Side-chain recognition between a helical minibinder and an SH3 domain-containing protein

The target, an SH3 domain-containing protein from Longimicrobium sp.: MKVIAPRPLRDDGTPAPLFIATDTVNIRSGPNPGDRKVAGSPLPTGTVVHALAEQDGWTRLIVPGTLRGITGVTGWVNSIFLRPAPQLVSTTHAAQLTH

The starting binder, 89 residues long: NEEGEGGEEGEIIALRENIKVNDLLAEFYYLKIMVKKAKSSKEMRKLRRKLRKLKKKVEKLYKKLKKRKAKRKAIKLYKMIIRLLRRIQ

Here is the predicted structure of the unmutated complex.
């Protein structure tokens, strides 16, 4: 069985890196707290996604495979609920995140 | 519902409450970014108003929360809002 789908691209055309949901959160139609929830929302804790773009602290993502029976679930989640997968975190990196 | 009534109902309540707190947490981080980007005193006054409204939303939600984990999360968010409001005074 050939399971390799084309790798998702970021809006700038580069490969879209993998992130993991650290909490269960609504997936929104835009990068704002009040934007409508998309079909397939919410994003369960532990779901692996591709990060397509960032805006104002939100990440646009696509869920590989299906989520609640929906293929290609795409939308925006606040970036605080995502972490890079799998990644080595250094002391320098952590200092840059804490401001 | 009672905390011990059916494990599945308790889990559904916990999940729904967690999502509600996460929505308010997302609003907070959005406003925090807008505070950093604000260029005028008028923009800052508007953001302070939105932060005070968010504080009230967290208060109202907290009174309705049944699950300890969601309550603790809401308290942490409440403190974060107060800290930001004090910082931008």
């Amino acid at each position: 069985m050939k399971v390799i789908a084309p790798r998702p691209l970021r809006d700038d055309g580069t490969p879209a890196p993998l992130f993991i949901a650290t909490d269960t959160v609504n997936i929104r139609s835009g990068p704002n707290p009040g934007d409508r929830k998309v079909a397939g929302s919410p994003l369960p804790t532990g779901t692996v996604v591709h990060a397509l773009a960032e805006q104002d602290g939100w990440t646009r993502l696509i869920v590989p495979g299906t989520l609640r029976g929906i293929t290609g679930v795409t939308g925006w989640v606040n970036s605080i609920f995502l972490r890079p997968a799998p990644q080595l975190v250094s002391t320098t990196h952590a200092a840059q995140l804490t401001h | 519902n009672e905390e011990g009534e059916g494990g599945e109902e308790g889990e559904i309540i916990a999940l729904r409450e967690n999502i509600k707190v996460n929505d308010l947490l997302a609003e907070f981080y959005y406003l925090k970014i807008m505070v950093k980007k604000a260029k005028s005193s008028k923009e800052m006054r508007k953001l302070r108003r939105k932060l005070r409204k968010l504080k009230k939303k967290v208060e109202k939600l907290y009174k309705k929360l049944k699950k300890r984990k969601a309550k603790r999360k809401a308290i942490k968010l409440y403190k974060m809002i107060i800290r930001l409001l004090r910082r931008i005074q």

The site comprised target W58 and N78, on strands, and surrounding loop residues, including D23 to N26, R28, P31 to P33, D56, I80 and F81. The binder met it chiefly through helix 1, with K73 contributing from helix 3. All structures and effects described here were computed, and remain plausible but untested predictions. Each variant was compared with its parent, the best design up to that point.

1. When K37Y was applied to the binder, predicted binding fell sharply. Binder K37, on helix 1, had formed a salt bridge with target D56, and the variant had no reliable docking position. Tyrosine probably served poorly because it offered that carboxylate no positive charge.

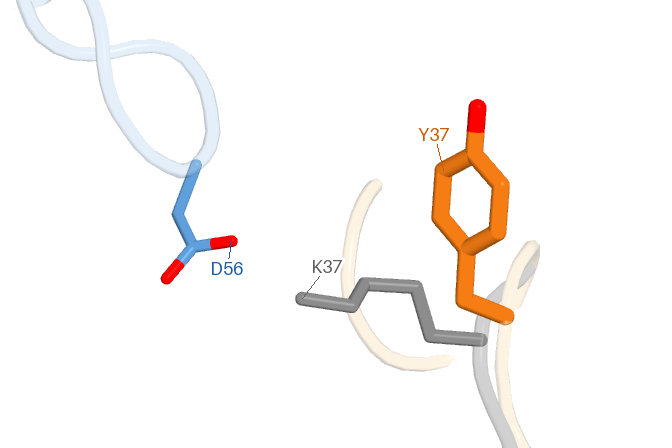
K37Y laid onto the parent's pose near target D56, with the old side chain gray, the new one orange and target residues blue. In every panel, a dashed line is a polar contact in that particular model; some don't hold up in repeat predictions, and the text doesn't count them.

2. For N18R, the modelled consequence was much weaker binding. Binder N18, on helix 1, had hydrogen-bonded to target D23. Arginine could in principle pair with that aspartate, but no convincing complex emerged, suggesting that it was too long for a spacing suited to asparagine.

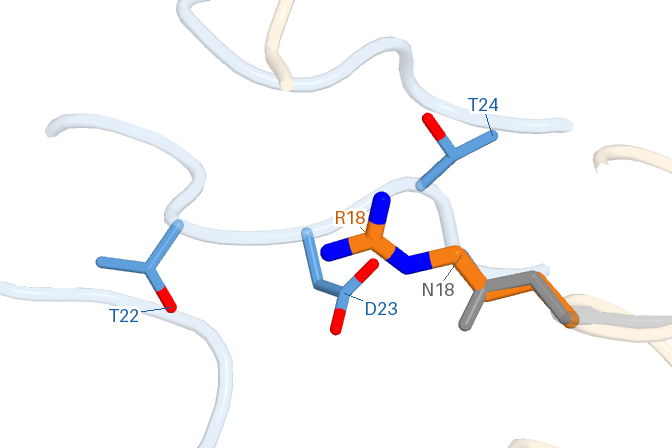
N18R laid onto the parent's pose near target T22, D23 and T24.

3. Put simply, L15W+N22Y was predicted to make the binder stick far less tightly. On helix 1, L15 had rested against target T24, while N22 had hydrogen-bonded to target D23 and the T24 backbone and touched V25 and F81. The variant's placement was uncertain. Either aromatic ring could have crowded this loop.

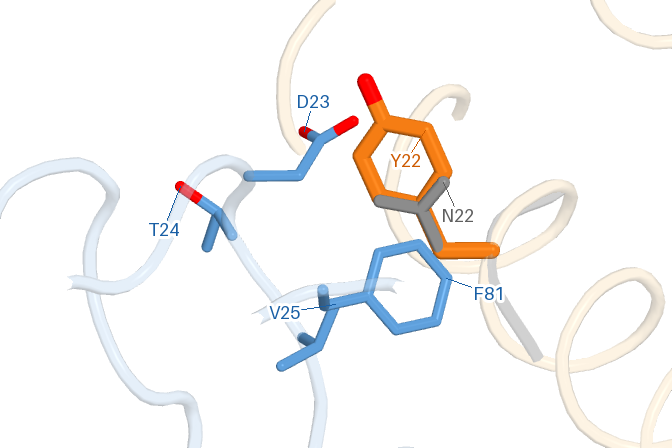
N22Y laid onto the parent's pose near target D23, T24, V25 and F81.

4. I33Y, set against the parent, was computed to bind far worse. Binder I33, on helix 1, had only grazed target D56 and G57, yet tyrosine left no dependable binding mode. So light a contact may still have allowed little room for a ring.

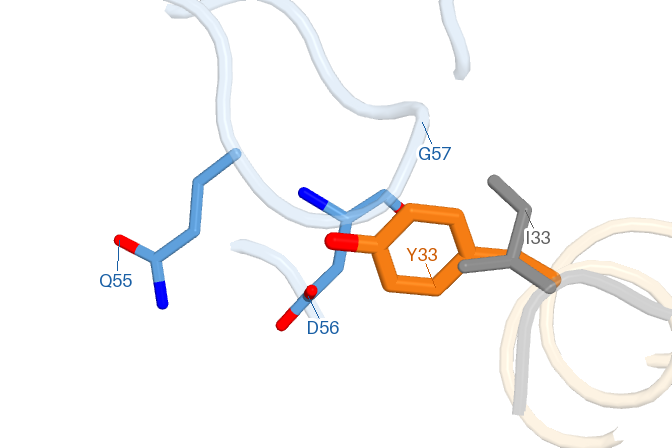
I33Y laid onto the parent's pose near target Q55, D56 and G57.

5. With N22Y+Y30V applied, expected binding dropped steeply. Binder N22 again gave up its amide, and Y30, further along helix 1, gave up the side chain that had hydrogen-bonded to target N32 and lain against P33. The variant did not dock convincingly, and either loss could have been responsible.

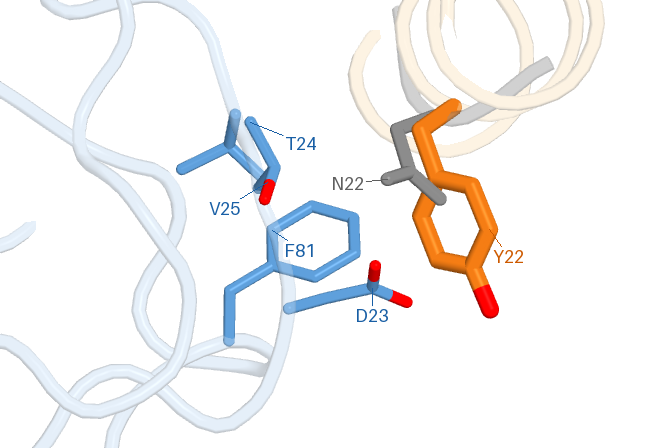
N22Y laid onto the parent's pose near target D23, T24, V25 and F81.

6. The consequence of A26M was a large predicted loss of binding. Binder A26, in the middle of the contact face, had nestled against target W58 and N78, its backbone hydrogen-bonding to N78. Methionine gave no credible complex, probably because a longer side chain prevented this close approach.

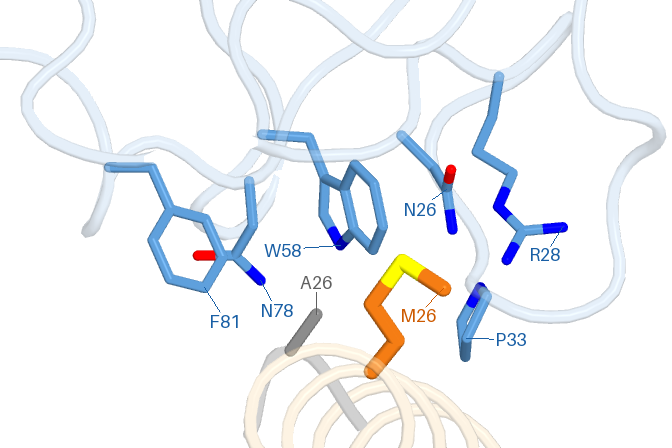
A26M near target N26, R28, P33, W58, N78 and F81.

7. In short, E27I+K73R left the binder holding much less tightly in the model. On helix 1, I27 touched target P33 as E27 had. On helix 3, R73 made no lasting contact, whereas K73 had formed a salt bridge with target D23. The missing bridge was a plausible cause, although the mutations were not separated.

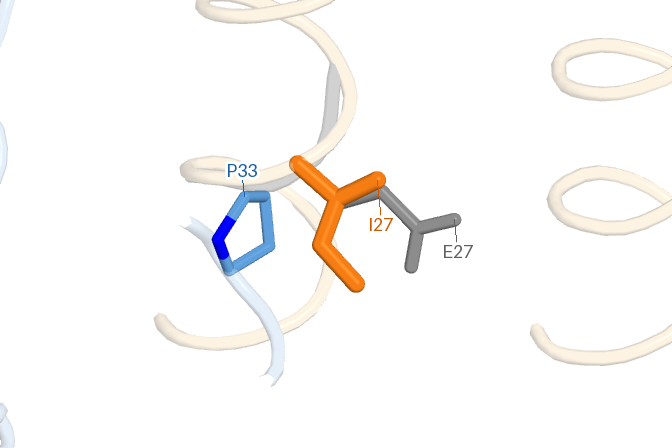
E27I near target P33.

8. G6K+I33V, compared with the parent, was predicted to bind better. Position 6, early in helix 1, made no sustained target contact as either residue. Binder V33 settled against target D56, where I33 had merely brushed D56 and G57. The smaller side chain may have seated more closely, or lysine may have steadied the helix better than glycine. Both mutations passed into the new parent.

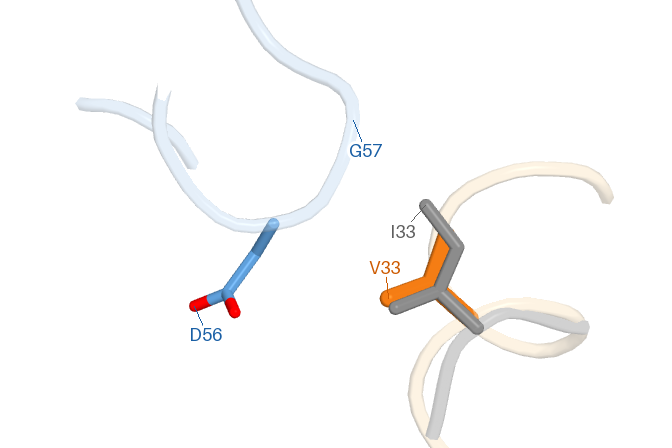
I33V near target D56 and G57.

9. When K56R was introduced, computed binding stayed about level. Binder position 56, on helix 2, had no stable contact with the target before or after, and the exchange conserved its charge. The parent was retained.

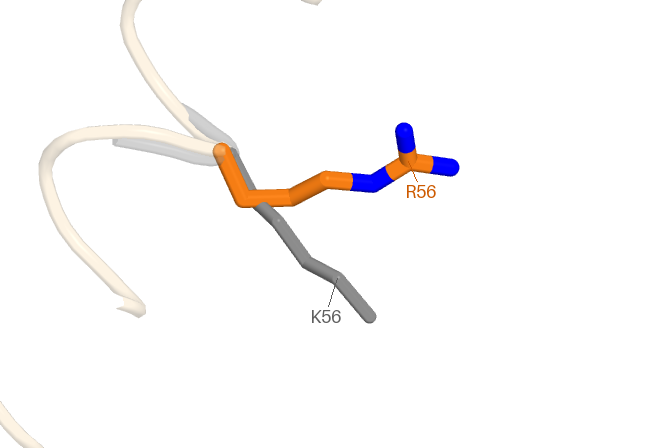
K56R, with no target residue close enough to be drawn.

10. For V33Y, the predicted result was a severe weakening of binding. Binder V33 had lain against target D56, and tyrosine again yielded no trustworthy arrangement. Its cost in place of both isoleucine and valine suggested limited space beside this loop.

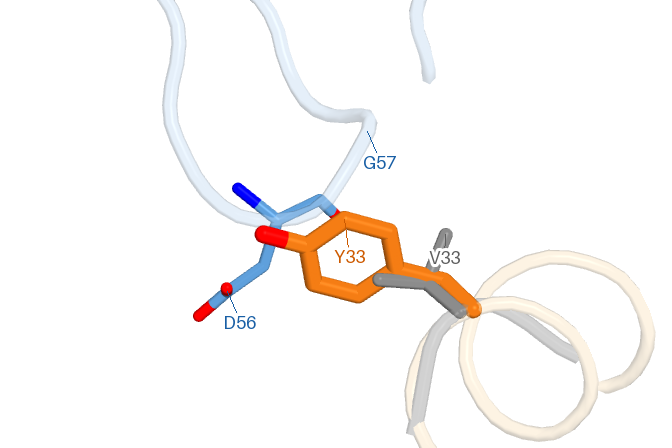
V33Y laid onto the parent's pose near target D56 and G57.

11. Simply stated, N22R+Y30L was expected to loosen the binder's grip greatly. Arginine replaced the compact amide that bonded to target D23 and T24. Leucine could not reproduce the hydrogen bond from binder Y30 to target N32, and might have fitted less well against P33 and D56. No well-defined complex remained, and neither mutation could be blamed alone.

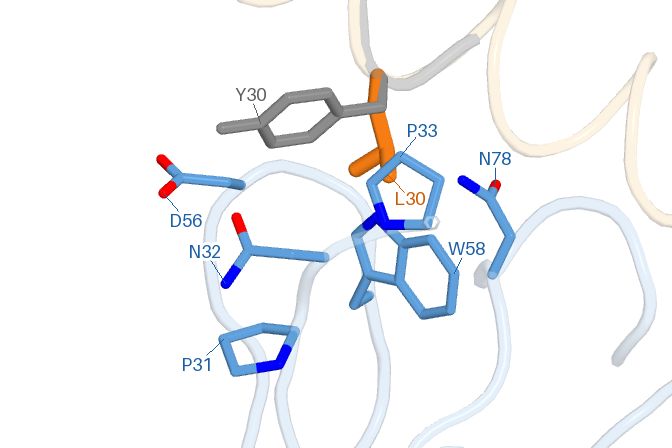
Y30L laid onto the parent's pose near target P31, N32, P33, D56, W58 and N78.

12. D23E+A26F, relative to the parent, was modelled as a far weaker binder. Binder D23, on helix 1, had hydrogen-bonded to target N26 and formed a salt bridge with R28. Glutamate kept the charge but lengthened its reach, while phenylalanine added bulk opposite target W58 and N78. Docking became unreliable, and crowding at position 26 would have agreed with A26M, although glutamate may have contributed.

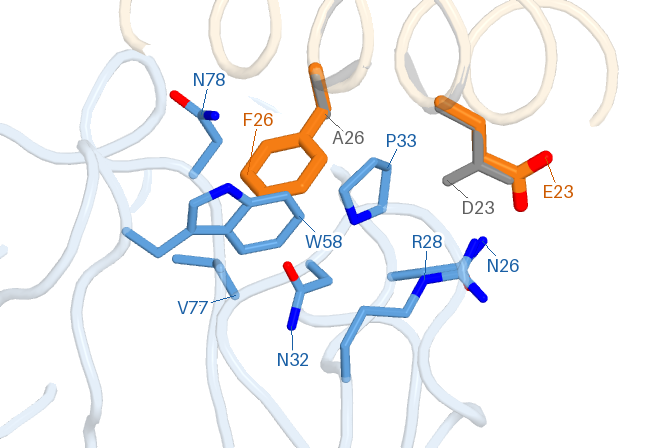
D23E+A26F laid onto the parent's pose near target N26, R28, N32, P33, W58, V77 and N78.

13. Once D23S+K37E was applied, predicted binding went down markedly. Serine removed the binder's countercharge to target R28, and glutamate reversed the charge facing target D56. The variant found no secure placement, plausibly because it gave up two salt bridges together.

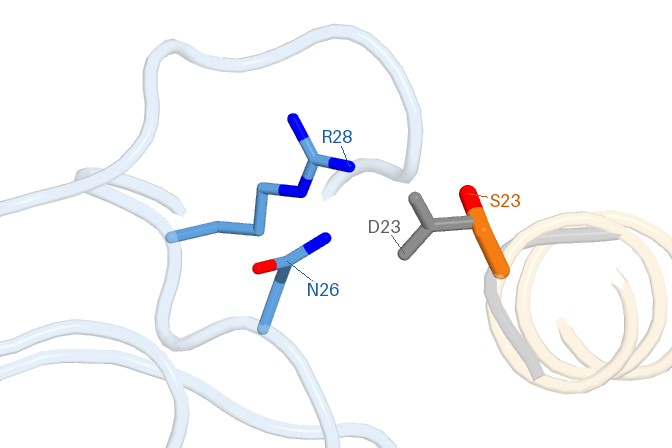
D23S laid onto the parent's pose near target N26 and R28.

14. The computed consequence of Y29D was improved binding. Binder Y29, on helix 1, had leaned on target I80. Aspartate kept contact with I80 and also reached target N78, forming a hydrogen bond. A carboxylate is a good acceptor for an asparagine amide, which probably explained the gain. This variant became the parent.

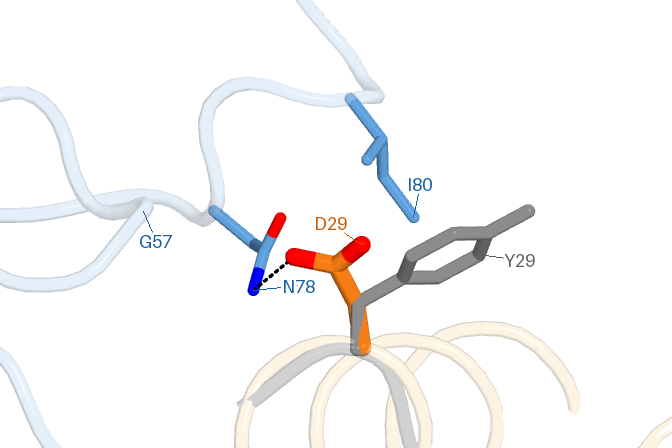
Y29D near target G57, N78 and I80.

15. Put plainly, M34R+K37E was predicted to make the binder stick less tightly. On helix 1, M34 had touched target D56, and R34 formed a salt bridge with it. However, E37 replaced the original lysine bridge with a negative charge close to D56. That repulsion, with the lost bridge, apparently outweighed any benefit from arginine.

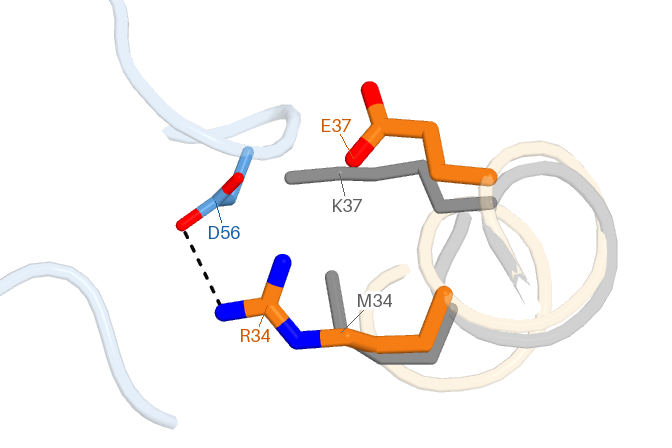
M34R+K37E near target D56.

16. D29Y+K69R, judged against the parent, had worse modelled binding. Binder Y29 retained contact with target I80 but lost the hydrogen bond to N78. Position 69, on helix 3, engaged the target as neither lysine nor arginine. Since Y29D alone had helped, its reversal was the likelier cause.

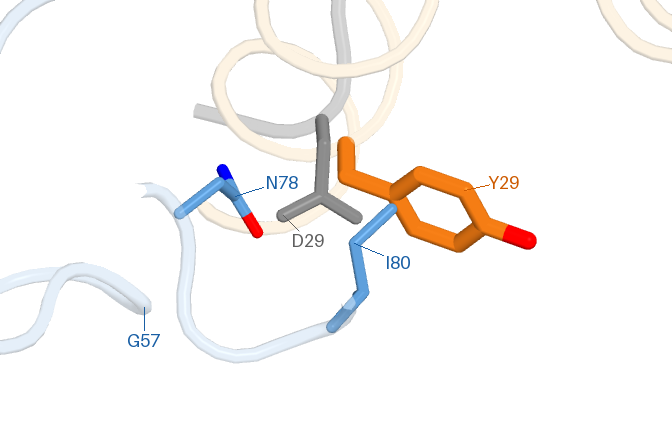
D29Y near target G57, N78 and I80.

17. When D29Y+Y30H was applied, predicted binding rose. Binder Y29 again touched only target I80, and A26 lost its packing against target N78. H30 gave up tyrosine's hydrogen bond to target N32, but fitted against N32, P33 and W58 and hydrogen-bonded to W58. The variant differed only by Y30H from the design of variant 8, which it also surpassed, so histidine earned the credit. Its smaller polar ring seemingly suited this niche. The variant became the parent.

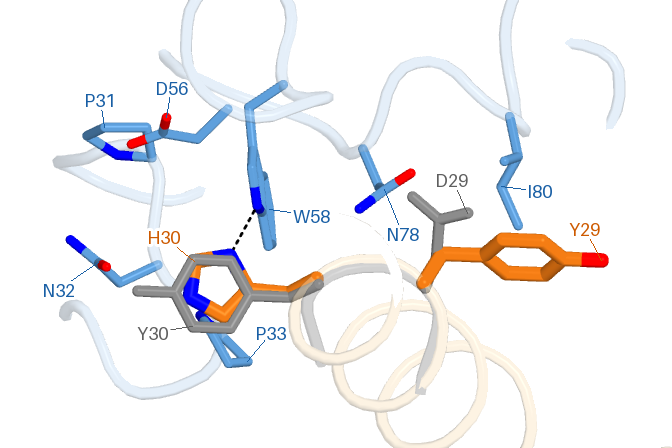
D29Y+Y30H near target P31, N32, P33, D56, W58, N78 and I80.

18. For H30Y+K37R, the expected consequence was much poorer binding. Binder Y30 regained the hydrogen bond to target N32 and still touched P33, but lost histidine's contacts with W58. R37 preserved the salt bridge to target D56. The loss at W58 was the likelier cause, although a cost from arginine could not be excluded.

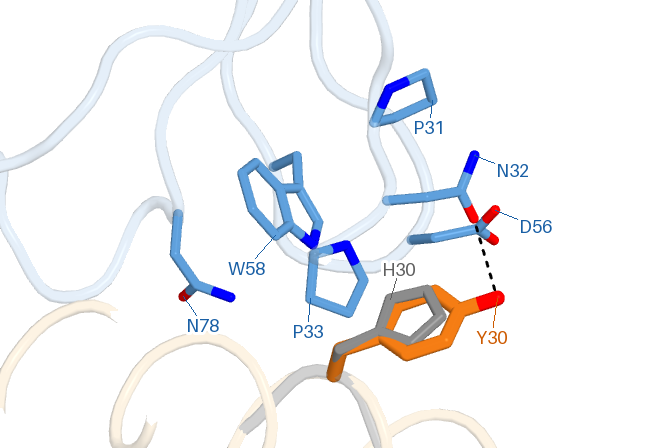
H30Y near target P31, N32, P33, D56, W58 and N78.

The best design was variant 17, which carried G6K+Y30H+I33V relative to the start. It had a confidently modelled interface and was predicted to bind far better than the starting binder.

Its sequence: NEEGEKGEEGEIIALRENIKVNDLLAEFYHLKVMVKKAKSSKEMRKLRRKLRKLKKKVEKLYKKLKKRKAKRKAIKLYKMIIRLLRRIQ

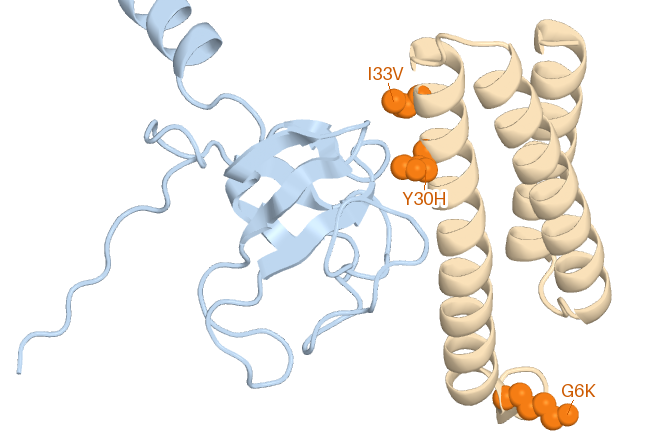
The final complex, with the target pale blue, the binder pale orange and side chains that differ from the start shown as orange spheres.

For this target, the predictions favored a closely seated helix with compact side chains at its centre. Binder position 26 suited alanine against target W58, and position 30 suited histidine among target N32, P33 and W58. Valine at 33 fitted beside target D56, although its benefit was not separated from G6K. At 29, aspartate bonding to target N78 was preferred to tyrosine when Y30 was present, but it was never tried alongside H30.

Around this centre, the favored designs kept short amides at binder positions 18 and 22 for the target loop at D23 and T24, with L15 and I19 supplying nonpolar contact. They also matched three charges: binder D23 to target R28, binder K37 to target D56, and binder K73 to target D23. The predictions argued against bulk at 26, tyrosine at 33, arginine at 18 and loss of the positive charge at 37. From paired mutations only, they also cautioned against large residues at 22 and against disturbing the salt bridges at 23 and 73, even with a residue of the same charge.